# Shaping a nanobody against an acyl carrier protein

One serine stands out on this target, an acyl carrier protein from the PVC group of bacteria. It sits at the start of a helix, in the Asp-Ser motif where such proteins normally carry their phosphopantetheine arm. Our binder is a nanobody modelled against this serine and the surface around it. All structures and outcomes here are computed rather than measured, so real binding may differ.

Target sequence: MNEEAFFALAAQVFDVPRETLTRETAYASIPQWDSVNHLRLVMEAEAAFGVHYPLARIPRLKTLADFLNP

Starting nanobody: QVQLVESGGGLAKPGGSLRLSCVATGTISSRHVMGWYRQAPGKDRELVAEIDSFGLTKYADSVKGRFTISRDDAKNAVYLQMSDLKSEDTAVYYCNIIELYRRSGSLVQNHYWGQGTRVTVSS

The predicted pose of the binder on its target:
């Protein structure tokens, strides 16, 4: 998965500037990353990159870096 | 179409407990967030707690450690266990579901609200 393309997607889903996001940005560490946007990011990443996150993995995707290894 | 029915509200004393229940009728996506919001008189509606279809939760700072959200998938239900109740918890509590599904390549987000259940905390 292309890292910069993923971060661009995350910025779009969260509606924040790309430069505010890092690999260490975590769930609920910013107000825009709530439960709904967590699910939105999973679903948009699966569609955009043709990847699949196993159901057990989804609640453990706690940082943006975690999404990079499906 | 999805309909939400809340129950379990009522009168409690400070330090007391209540358990709110919300049952969804109809079919909802496997990708959804269930939650509780509240609105006190003269104030804006605010998030209390939410839980997604995989168990990931979020709580308002004002209720952390006192309230617990949970779900029962077999019943399409969400619960709010309220403990150590305070007068500032007095409000109408609303059940909410936000479902996400893909339609024609686009991600769709639908919101459903219950009619609310009143919680009053007074001595």
């Amino acid at each position: 998965m292309n890292e910069e393309a993923f971060f661009a997607l995350a910025a779009q889903v969260f509606d924040v500037p790309r430069e505010t996001l890092t690999r260490e940005t975590a769930y609920a560490s910013i107000p825009q990353w709530d439960s709904v946007n967590h699910l939105r990011l999973v679903m948009e990443a699966e569609a955009a990159f043709g990847v699949h996150y196993p159901l057990a993995r989804i609640p453990r995707l706690k940082t943006l870096a975690d999404f990079l290894n499906p | 179409q999805v309909q939400l029915v809340e129950s379990g509200g009522g009168l409690a004393k400070p330090g007391g407990s209540l358990r709110l229940s919300c049952v969804a009728t109809g079919t909802i996506s496997s990708r959804h967030v269930m939650g509780w919001y509240r609105q006190a008189p003269g104030k804006d509606r605010e998030l209390v707690a939410e839980i997604d279809s995989f168990g990931l939760t979020k709580y308002a700072d004002s209720v952390k450690g006192r309230f617990t959200i949970s779900r029962d998938d077999a019943k399409n239900a969400v619960y709010l266990q309220m403990s150590d109740l305070k007068s500032e918890d007095t409000a109408v509590y609303y059940c909410n579901i936000i479902e996400l599904y893909r339609r024609s390549g686009s991600l769709v987000q639908n919101h459903y609200w219950g009619q609310g259940t009143r919680v009053t905390v007074s001595s």

Numbering runs sequentially along each chain, with no antibody scheme, which makes that serine the target's Ser35. Swaps are always in the binder, mostly in its three binding loops, CDR1 to CDR3. Each variant is built on and compared with the parent sequence, meaning the best design so far.

1. Aspartate goes in place of Leu100, a CDR3 residue resting on the target's Leu39, Arg40 and Met43. After this swap, the binder is predicted to hold on far more loosely than the parent sequence does. No reliable pose emerges. Burying a charge against this largely greasy patch is probably costly, even with an arginine nearby.

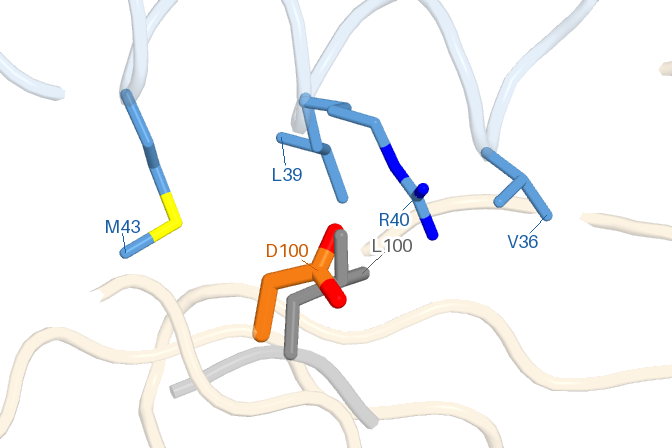
Aspartate in place of Leu100 near the target's Leu39, Arg40 and Met43, with the old side chain gray, the new one orange and target residues blue. Dashes in these pictures mark polar contacts in a single prediction; the text goes by what most predictions agree on, which may be fewer bonds.

2. Methionine replaces Phe54 in CDR2, and valine replaces Leu107 in CDR3. The phenylalanine lies against the target's Leu39, Leu55, Ile58 and Pro59, and the leucine against its Arg40, Met43 and Glu44. The pair probably impairs binding. Val107 keeps those neighbors and adds a backbone hydrogen bond, while Met54 moves toward the target's His38, Pro59 and Lys62. Lost hydrophobic cover may be the cost, though the two effects cannot be separated.

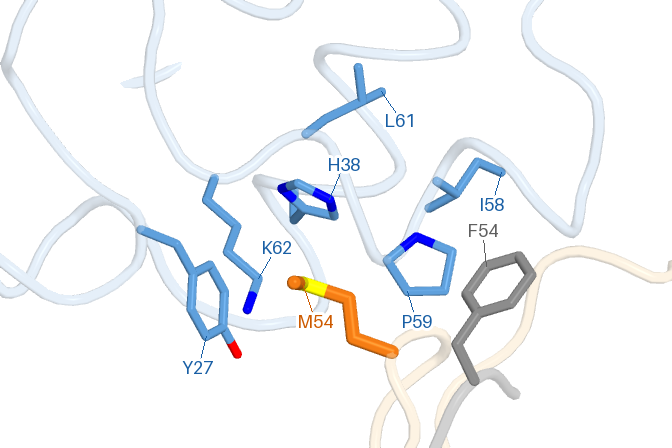
Methionine in place of Phe54, models superposed, near the target's His38, Ile58, Pro59 and Lys62.

3. Phenylalanine takes the place of Leu100, over the target's Leu39, Arg40 and Met43. In this binder, the swap is predicted to weaken binding. The ring keeps all three partners and also reaches the target's Val36, so lost contacts cannot explain the result. Leucine's shape may simply fit better.

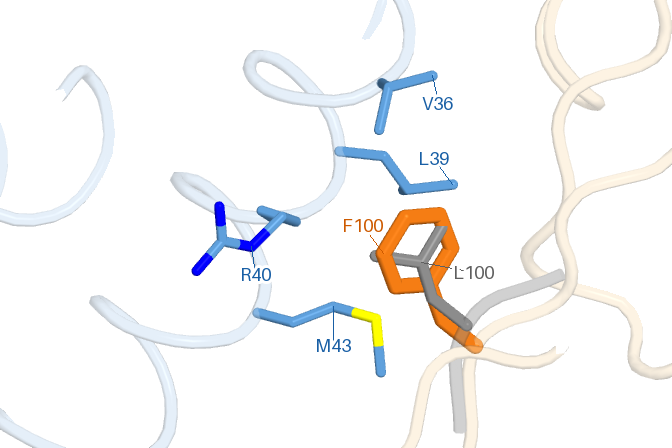
Phenylalanine in place of Leu100 beside the target's Val36, Leu39, Arg40 and Met43.

4. Phenylalanine goes in place of Val33, a CDR1 residue tucked against the target's Ser35 and Val36. This variant is one to drop, with far worse predicted binding. The complex has no dependable pose, plausibly because the start of the target's helix leaves no room for a ring.

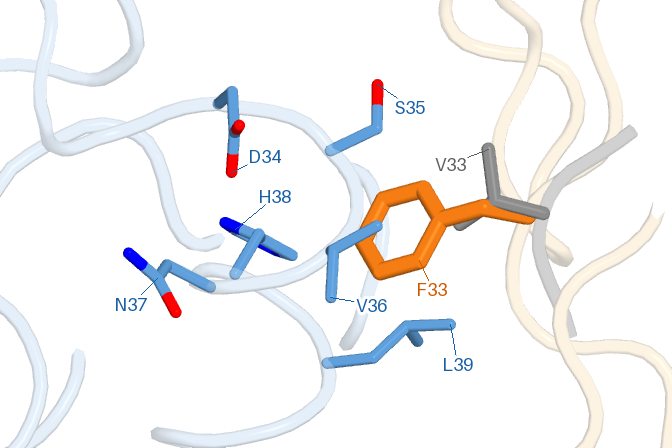
Phenylalanine in place of Val33, laid onto the parent's pose near the target's Ser35 and Val36.

5. Alanine replaces Leu100 and isoleucine replaces Leu107. Both leucines touch the target's Arg40 and Met43, with the first also on its Leu39 and the second on its Glu44. With these swaps applied, modelled binding is greatly reduced, and no convincing pose remains. Alanine could leave a hollow and isoleucine branches differently, but neither is tested alone.

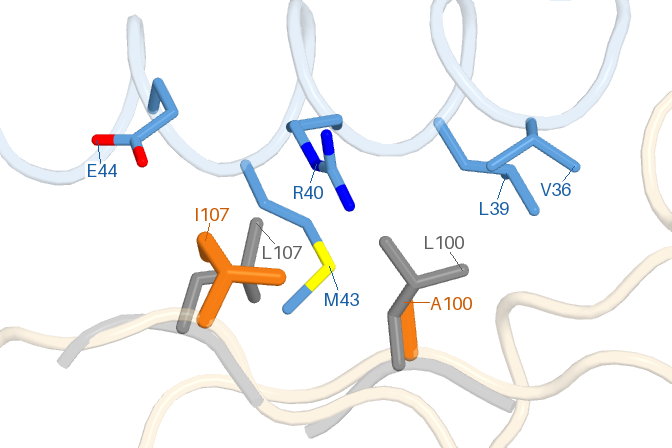
Alanine in place of Leu100 and isoleucine in place of Leu107, with the target's Leu39, Arg40, Met43 and Glu44.

6. In CDR3, valine replaces Ile98, which touches the target's Val36, and leucine replaces Gln109, which only grazes its Val36 and Arg40. The pair is likely beneficial for binding, and this variant becomes the parent sequence. Val98 keeps its contact, while Leu109 settles against the target's Arg40. Arginine's hydrocarbon stem can suit a leucine, although the credit belongs to the pair.

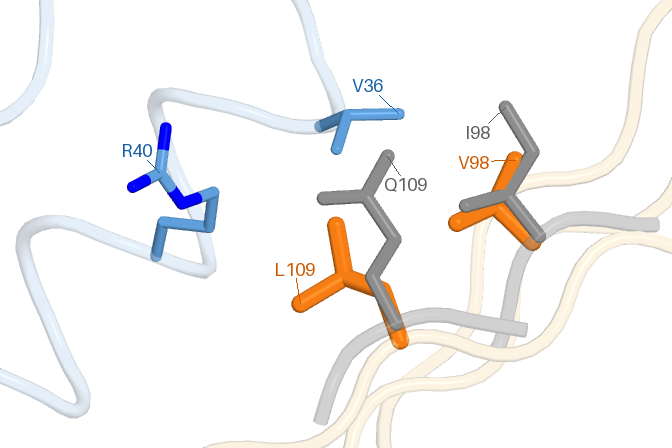
Valine in place of Ile98 and leucine in place of Gln109, near the target's Val36 and Arg40.

7. In CDR1, phenylalanine replaces Arg31 and threonine replaces Val33. The arginine leans on the target's Met43 and forms a salt bridge with its Glu46, while the valine meets its Ser35 and Val36. The binder is predicted to hold on about as tightly as the parent sequence, which stays. It docks differently, however, with Phe31 just brushing the target's Pro59 and Thr33 lacking a steady partner. The tie therefore says little about either residue in the original pose.

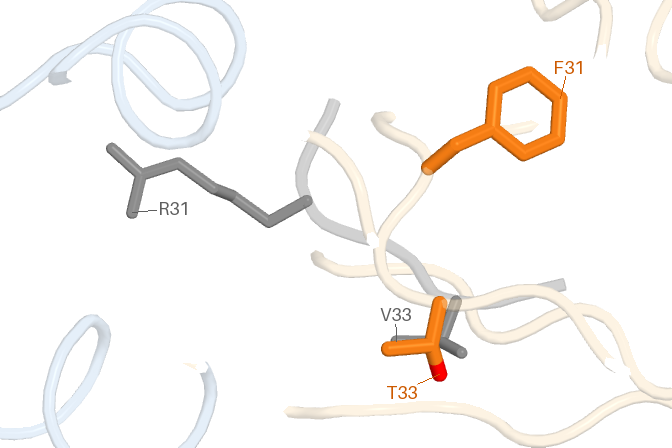
Phenylalanine in place of Arg31 and threonine in place of Val33, models superposed, with no target residue near enough to draw.

8. Now threonine alone goes in place of Val33, against the target's Ser35 and Val36. The swap is expected to impair binding. Both contacts survive, as they might with so similar a shape. Threonine trades a methyl for a hydroxyl, which may be harder to bury here.

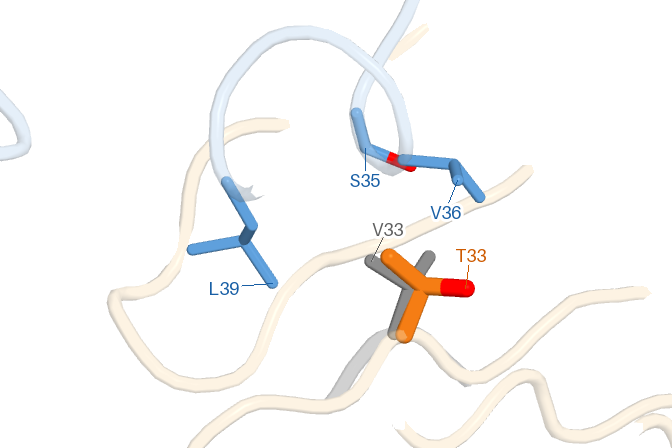
Threonine in place of Val33 beside the target's Ser35, Val36 and Leu39.

9. Tyrosine replaces Glu50 in CDR2. The glutamate touches the target's Ser35 and hydrogen-bonds to its side chain and backbone, but sits near the like charge of its Asp34. Introducing tyrosine sharply lowers predicted binding. The backbone bond and packing persist, but the bond to the serine's side chain goes, and binder residues 56 to 58 lose contacts with the target's Lys62, Tyr27 and Ala28. The ring may push the loop away, outweighing any relief from repulsion.

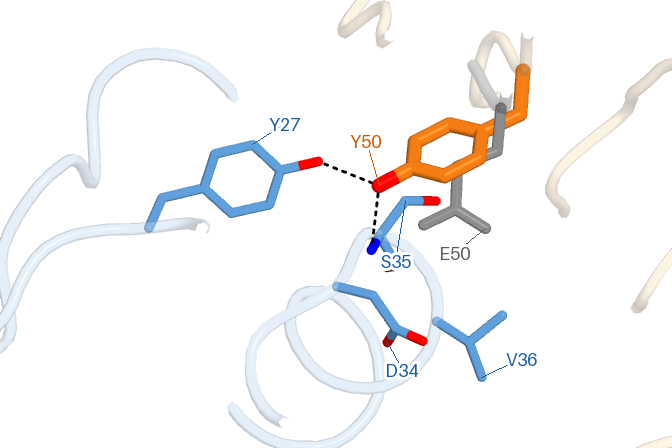
Tyrosine in place of Glu50 near the target's Tyr27, Asp34, Ser35 and Val36.

10. Tyrosine goes in place of Arg31, the partner of the target's Met43 and Glu46. This variant is set aside, since it is predicted to bind far worse. The pose shifts, with Tyr31 lying on the target's Leu39, Leu55, Ile58 and Pro59. Other contacts form, but they apparently cannot make up for the missing salt bridge and Val33's lost hold on the target's Val36.

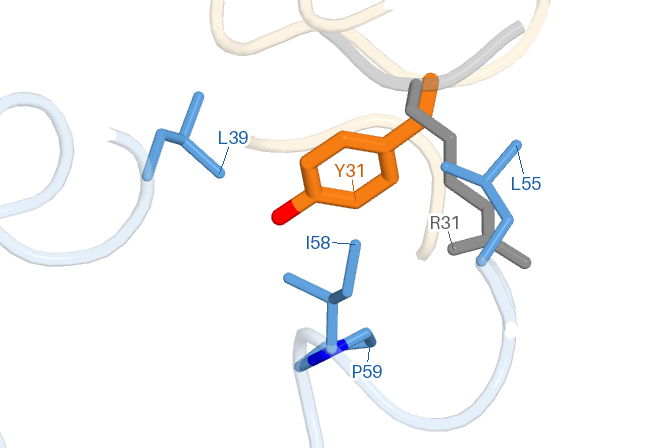
Tyrosine in place of Arg31, models superposed, beside the target's Leu39, Leu55, Ile58 and Pro59.

11. Arginines replace Leu56 in CDR2 and Leu107 in CDR3. The first leucine sits on the target's Tyr27, His38 and Lys62, the second on its Arg40, Met43 and Glu44. With both swaps applied, predicted binding falls steeply and no trustworthy pose is found. Each arginine would put a positive charge near one on the target, so either or both could be responsible.

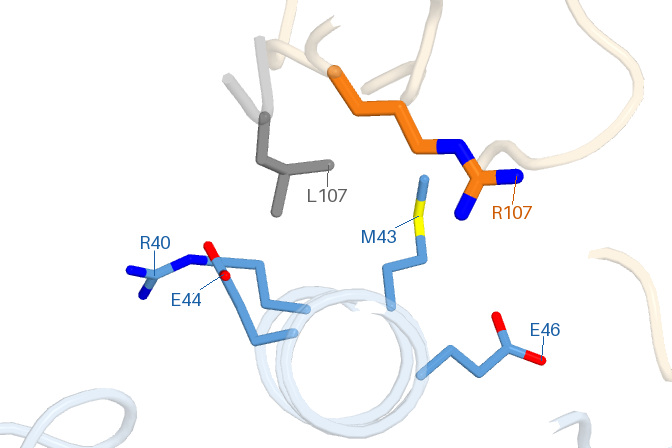
Arginine in place of Leu107, laid onto the parent's pose near the target's Arg40, Met43, Glu44 and Glu46.

12. Tyrosine takes the place of Leu109, which rests on the target's Arg40. The model finds this detrimental to binding. Tyr109 touches the target's Val36 and hydrogen-bonds to its Arg40, so the contacts offer no clear explanation. A new hydrogen bond need not be a net gain, since water competes for the same partners.

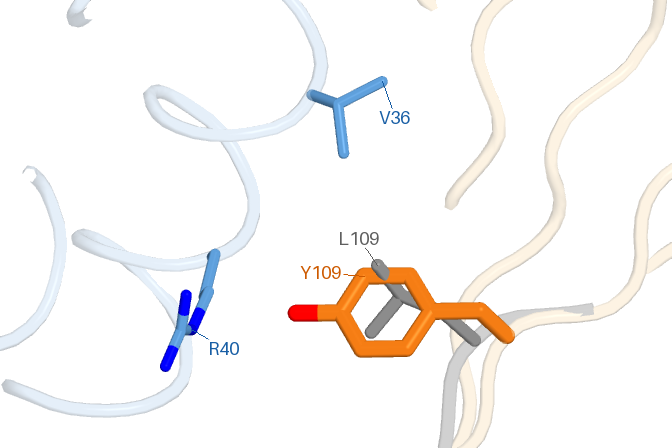
Tyrosine in place of Leu109 beside the target's Val36 and Arg40.

13. Aspartate replaces Thr57 in CDR2, whose backbone hydrogen-bonds to the target's Tyr27. Glutamine also replaces Leu100, over the target's Leu39, Arg40 and Met43. The binder is then expected to hold on much more loosely than the parent sequence. Asp57 loses the backbone bond, and Leu109 leaves the target's Arg40. Gln100 bonds to the target's helix backbone but gives up its Met43. A polar residue at 100 is a plausible culprit, though this variant does not isolate it.

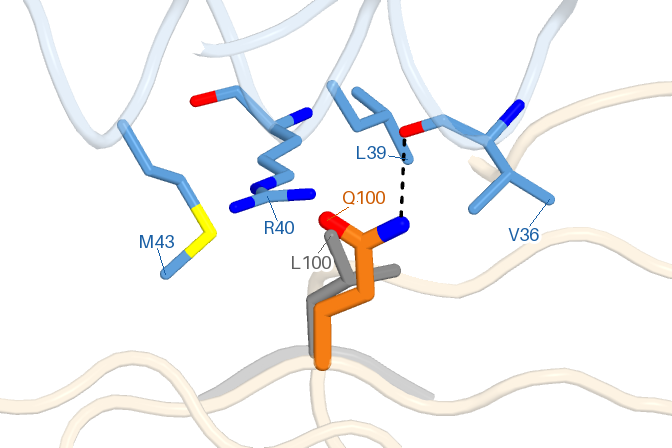
Glutamine in place of Leu100 near the target's Val36, Leu39, Arg40 and Met43.

14. Methionine goes in place of Thr57, the residue with the backbone bond to the target's Tyr27. The swap probably makes no real difference to binding, and the parent sequence stays. Met57 only skims that tyrosine, which suggests the bond is dispensable.

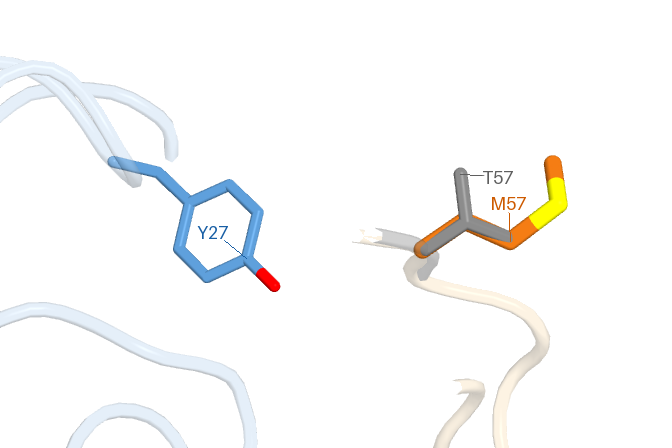
Methionine in place of Thr57 near the target's Tyr27.

15. Phenylalanines replace Arg31, which meets the target's Met43 and Glu46, and Leu56, which meets its Tyr27, His38 and Lys62. Together they are predicted to impair binding. The pose shifts, putting Phe31 on the target's Leu39 and Pro59 and leaving Phe56 with only its Tyr27. The binder's Arg102 takes over the salt bridge to Glu46, but Val33 and Phe54 lose hydrophobic contacts. That trade may be the cost, and it cannot be pinned on either swap.

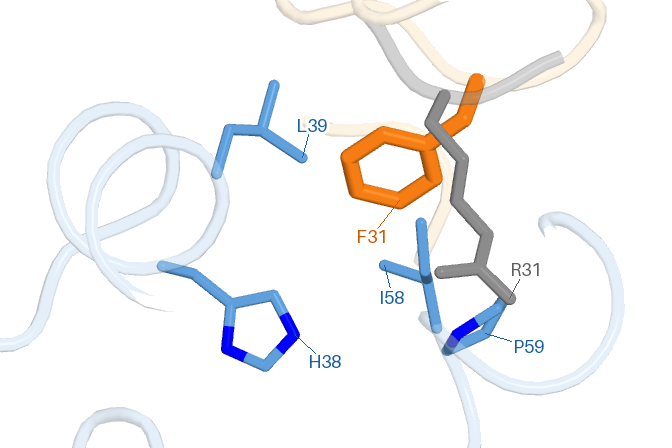
Phenylalanine in place of Arg31, models superposed, near the target's His38, Leu39, Ile58 and Pro59.

16. Leucine goes in place of Asp52, a CDR2 residue pressed against the target's Leu39. This variant is a keeper, with better predicted binding, and becomes the parent sequence. Leu52 covers the target's His38 and Leu39, plausibly a better match than a carboxylate on a greasy surface. The binder's Phe54 withdraws from several contacts, while its Arg31 reaches the target's Ile58 and the backbone of Tyr53.

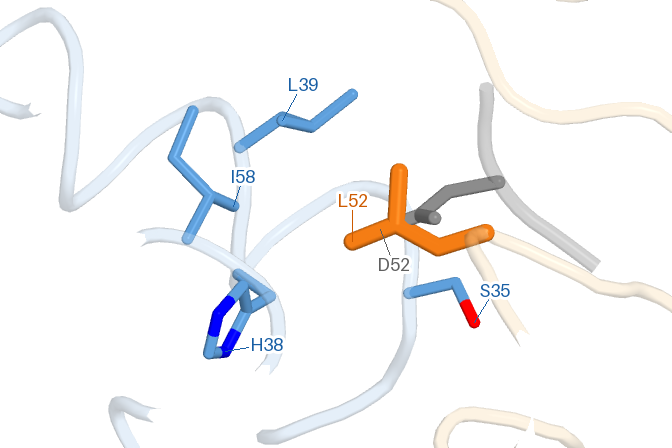
Leucine in place of Asp52 beside the target's Ser35, His38, Leu39 and Ile58.

17. Tryptophan replaces Gly55 in CDR2, which scarcely reaches the target's Lys62. With this swap applied, modelled binding is enhanced, and the variant is carried forward. Trp55 spreads over the target's Tyr27, Pro59 and Lys62 and hydrogen-bonds to the proline's backbone, apparently filling unused space. The binder's Ser29 and Ser30 also engage the target's Leu55, while Arg31, Glu50 and Val98 each give up some packing.

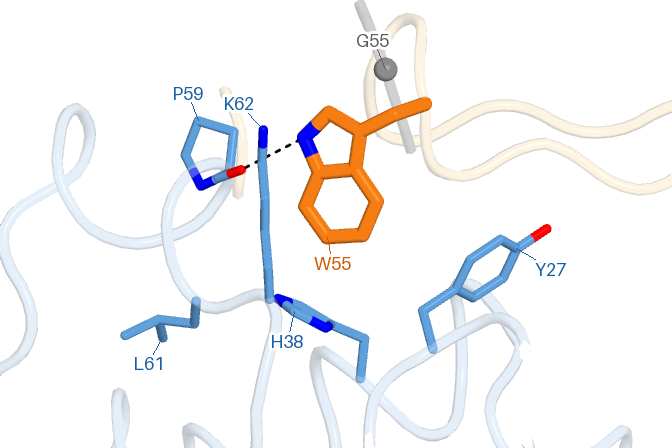
Tryptophan in place of Gly55 among the target's Tyr27, His38, Pro59 and Lys62.

18. Glycine goes in place of Val98, by now only in faint contact with the target's Val36. The swap is predicted to be neutral for binding and is not kept. Gly98 has no lasting contact, and there was probably little left to lose.

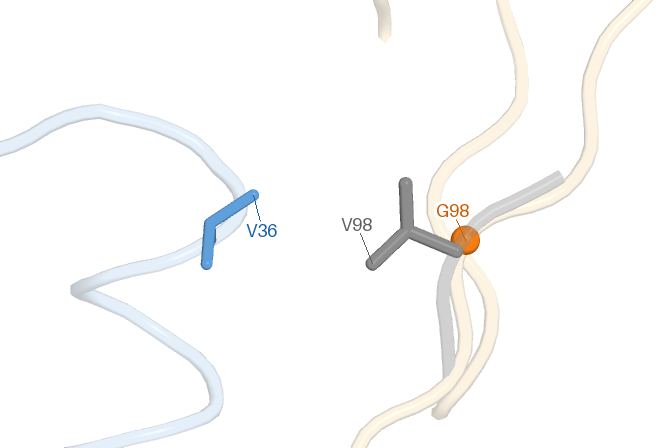
Glycine in place of Val98 near the target's Val36.

19. Alanine replaces Leu109, which now lies against the target's Val36. After this swap, the binder is expected to hold on about as tightly as the parent sequence, which stays. Ala109 makes no consistent contact, so the leucine seems to add little in this version of the interface.

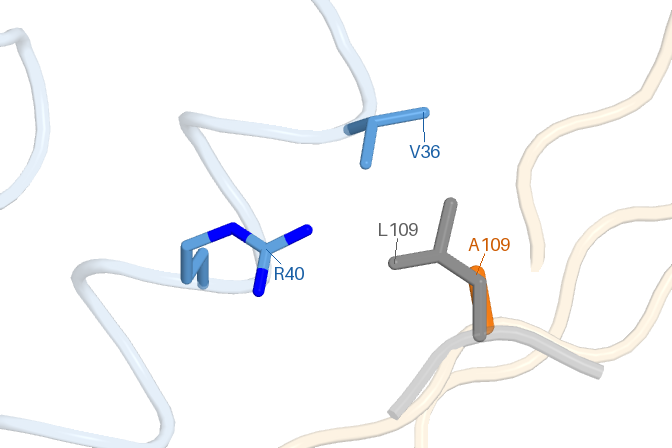
Alanine in place of Leu109 near the target's Val36 and Arg40.

The best design overall is variant 17, which carries leucine in place of Asp52, tryptophan in place of Gly55, valine in place of Ile98 and leucine in place of Gln109. It is predicted to bind far better than the starting nanobody, with a confidently modelled interface.

Final sequence: QVQLVESGGGLAKPGGSLRLSCVATGTISSRHVMGWYRQAPGKDRELVAEILSFWLTKYADSVKGRFTISRDDAKNAVYLQMSDLKSEDTAVYYCNIVELYRRSGSLVLNHYWGQGTRVTVSS

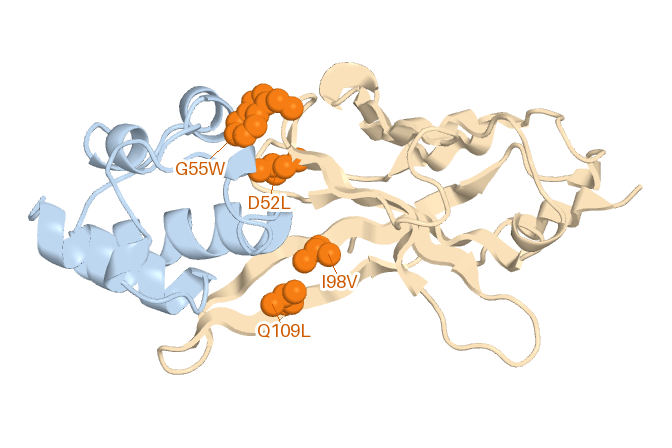
The final complex, with the target pale blue, the binder pale orange and side chains that differ from the start as orange spheres.

So what does this target want? The predictions favor well-fitted hydrophobic side chains along the helix that begins at its Ser35. Binder position 100 prefers leucine to everything else tried over the target's Leu39, Arg40 and Met43, and position 33 prefers small, nonpolar valine against its Ser35 and Val36. Leucine at 52 covers the target's His38 and Leu39, and tryptophan at 55 suits the surface around its Tyr27, Pro59 and Lys62. Leu56 and Leu107 look worth keeping, though they were only changed in pairs.

Among the binder's polar residues, the models favor Glu50 bonding to the target's Ser35 and Arg31 pairing with its Glu46. Arg102 and Lys58 add untested salt bridges to the target's Glu44 and Asp34. Binder positions 57, 98 and 109 appear more forgiving, although tyrosine at 109 lowers predicted binding. The things to avoid are polar side chains on the greasy helix face, aromatic rings at 33, 50 or 100, and aromatic swaps at 31, which each come with a changed pose and no predicted gain.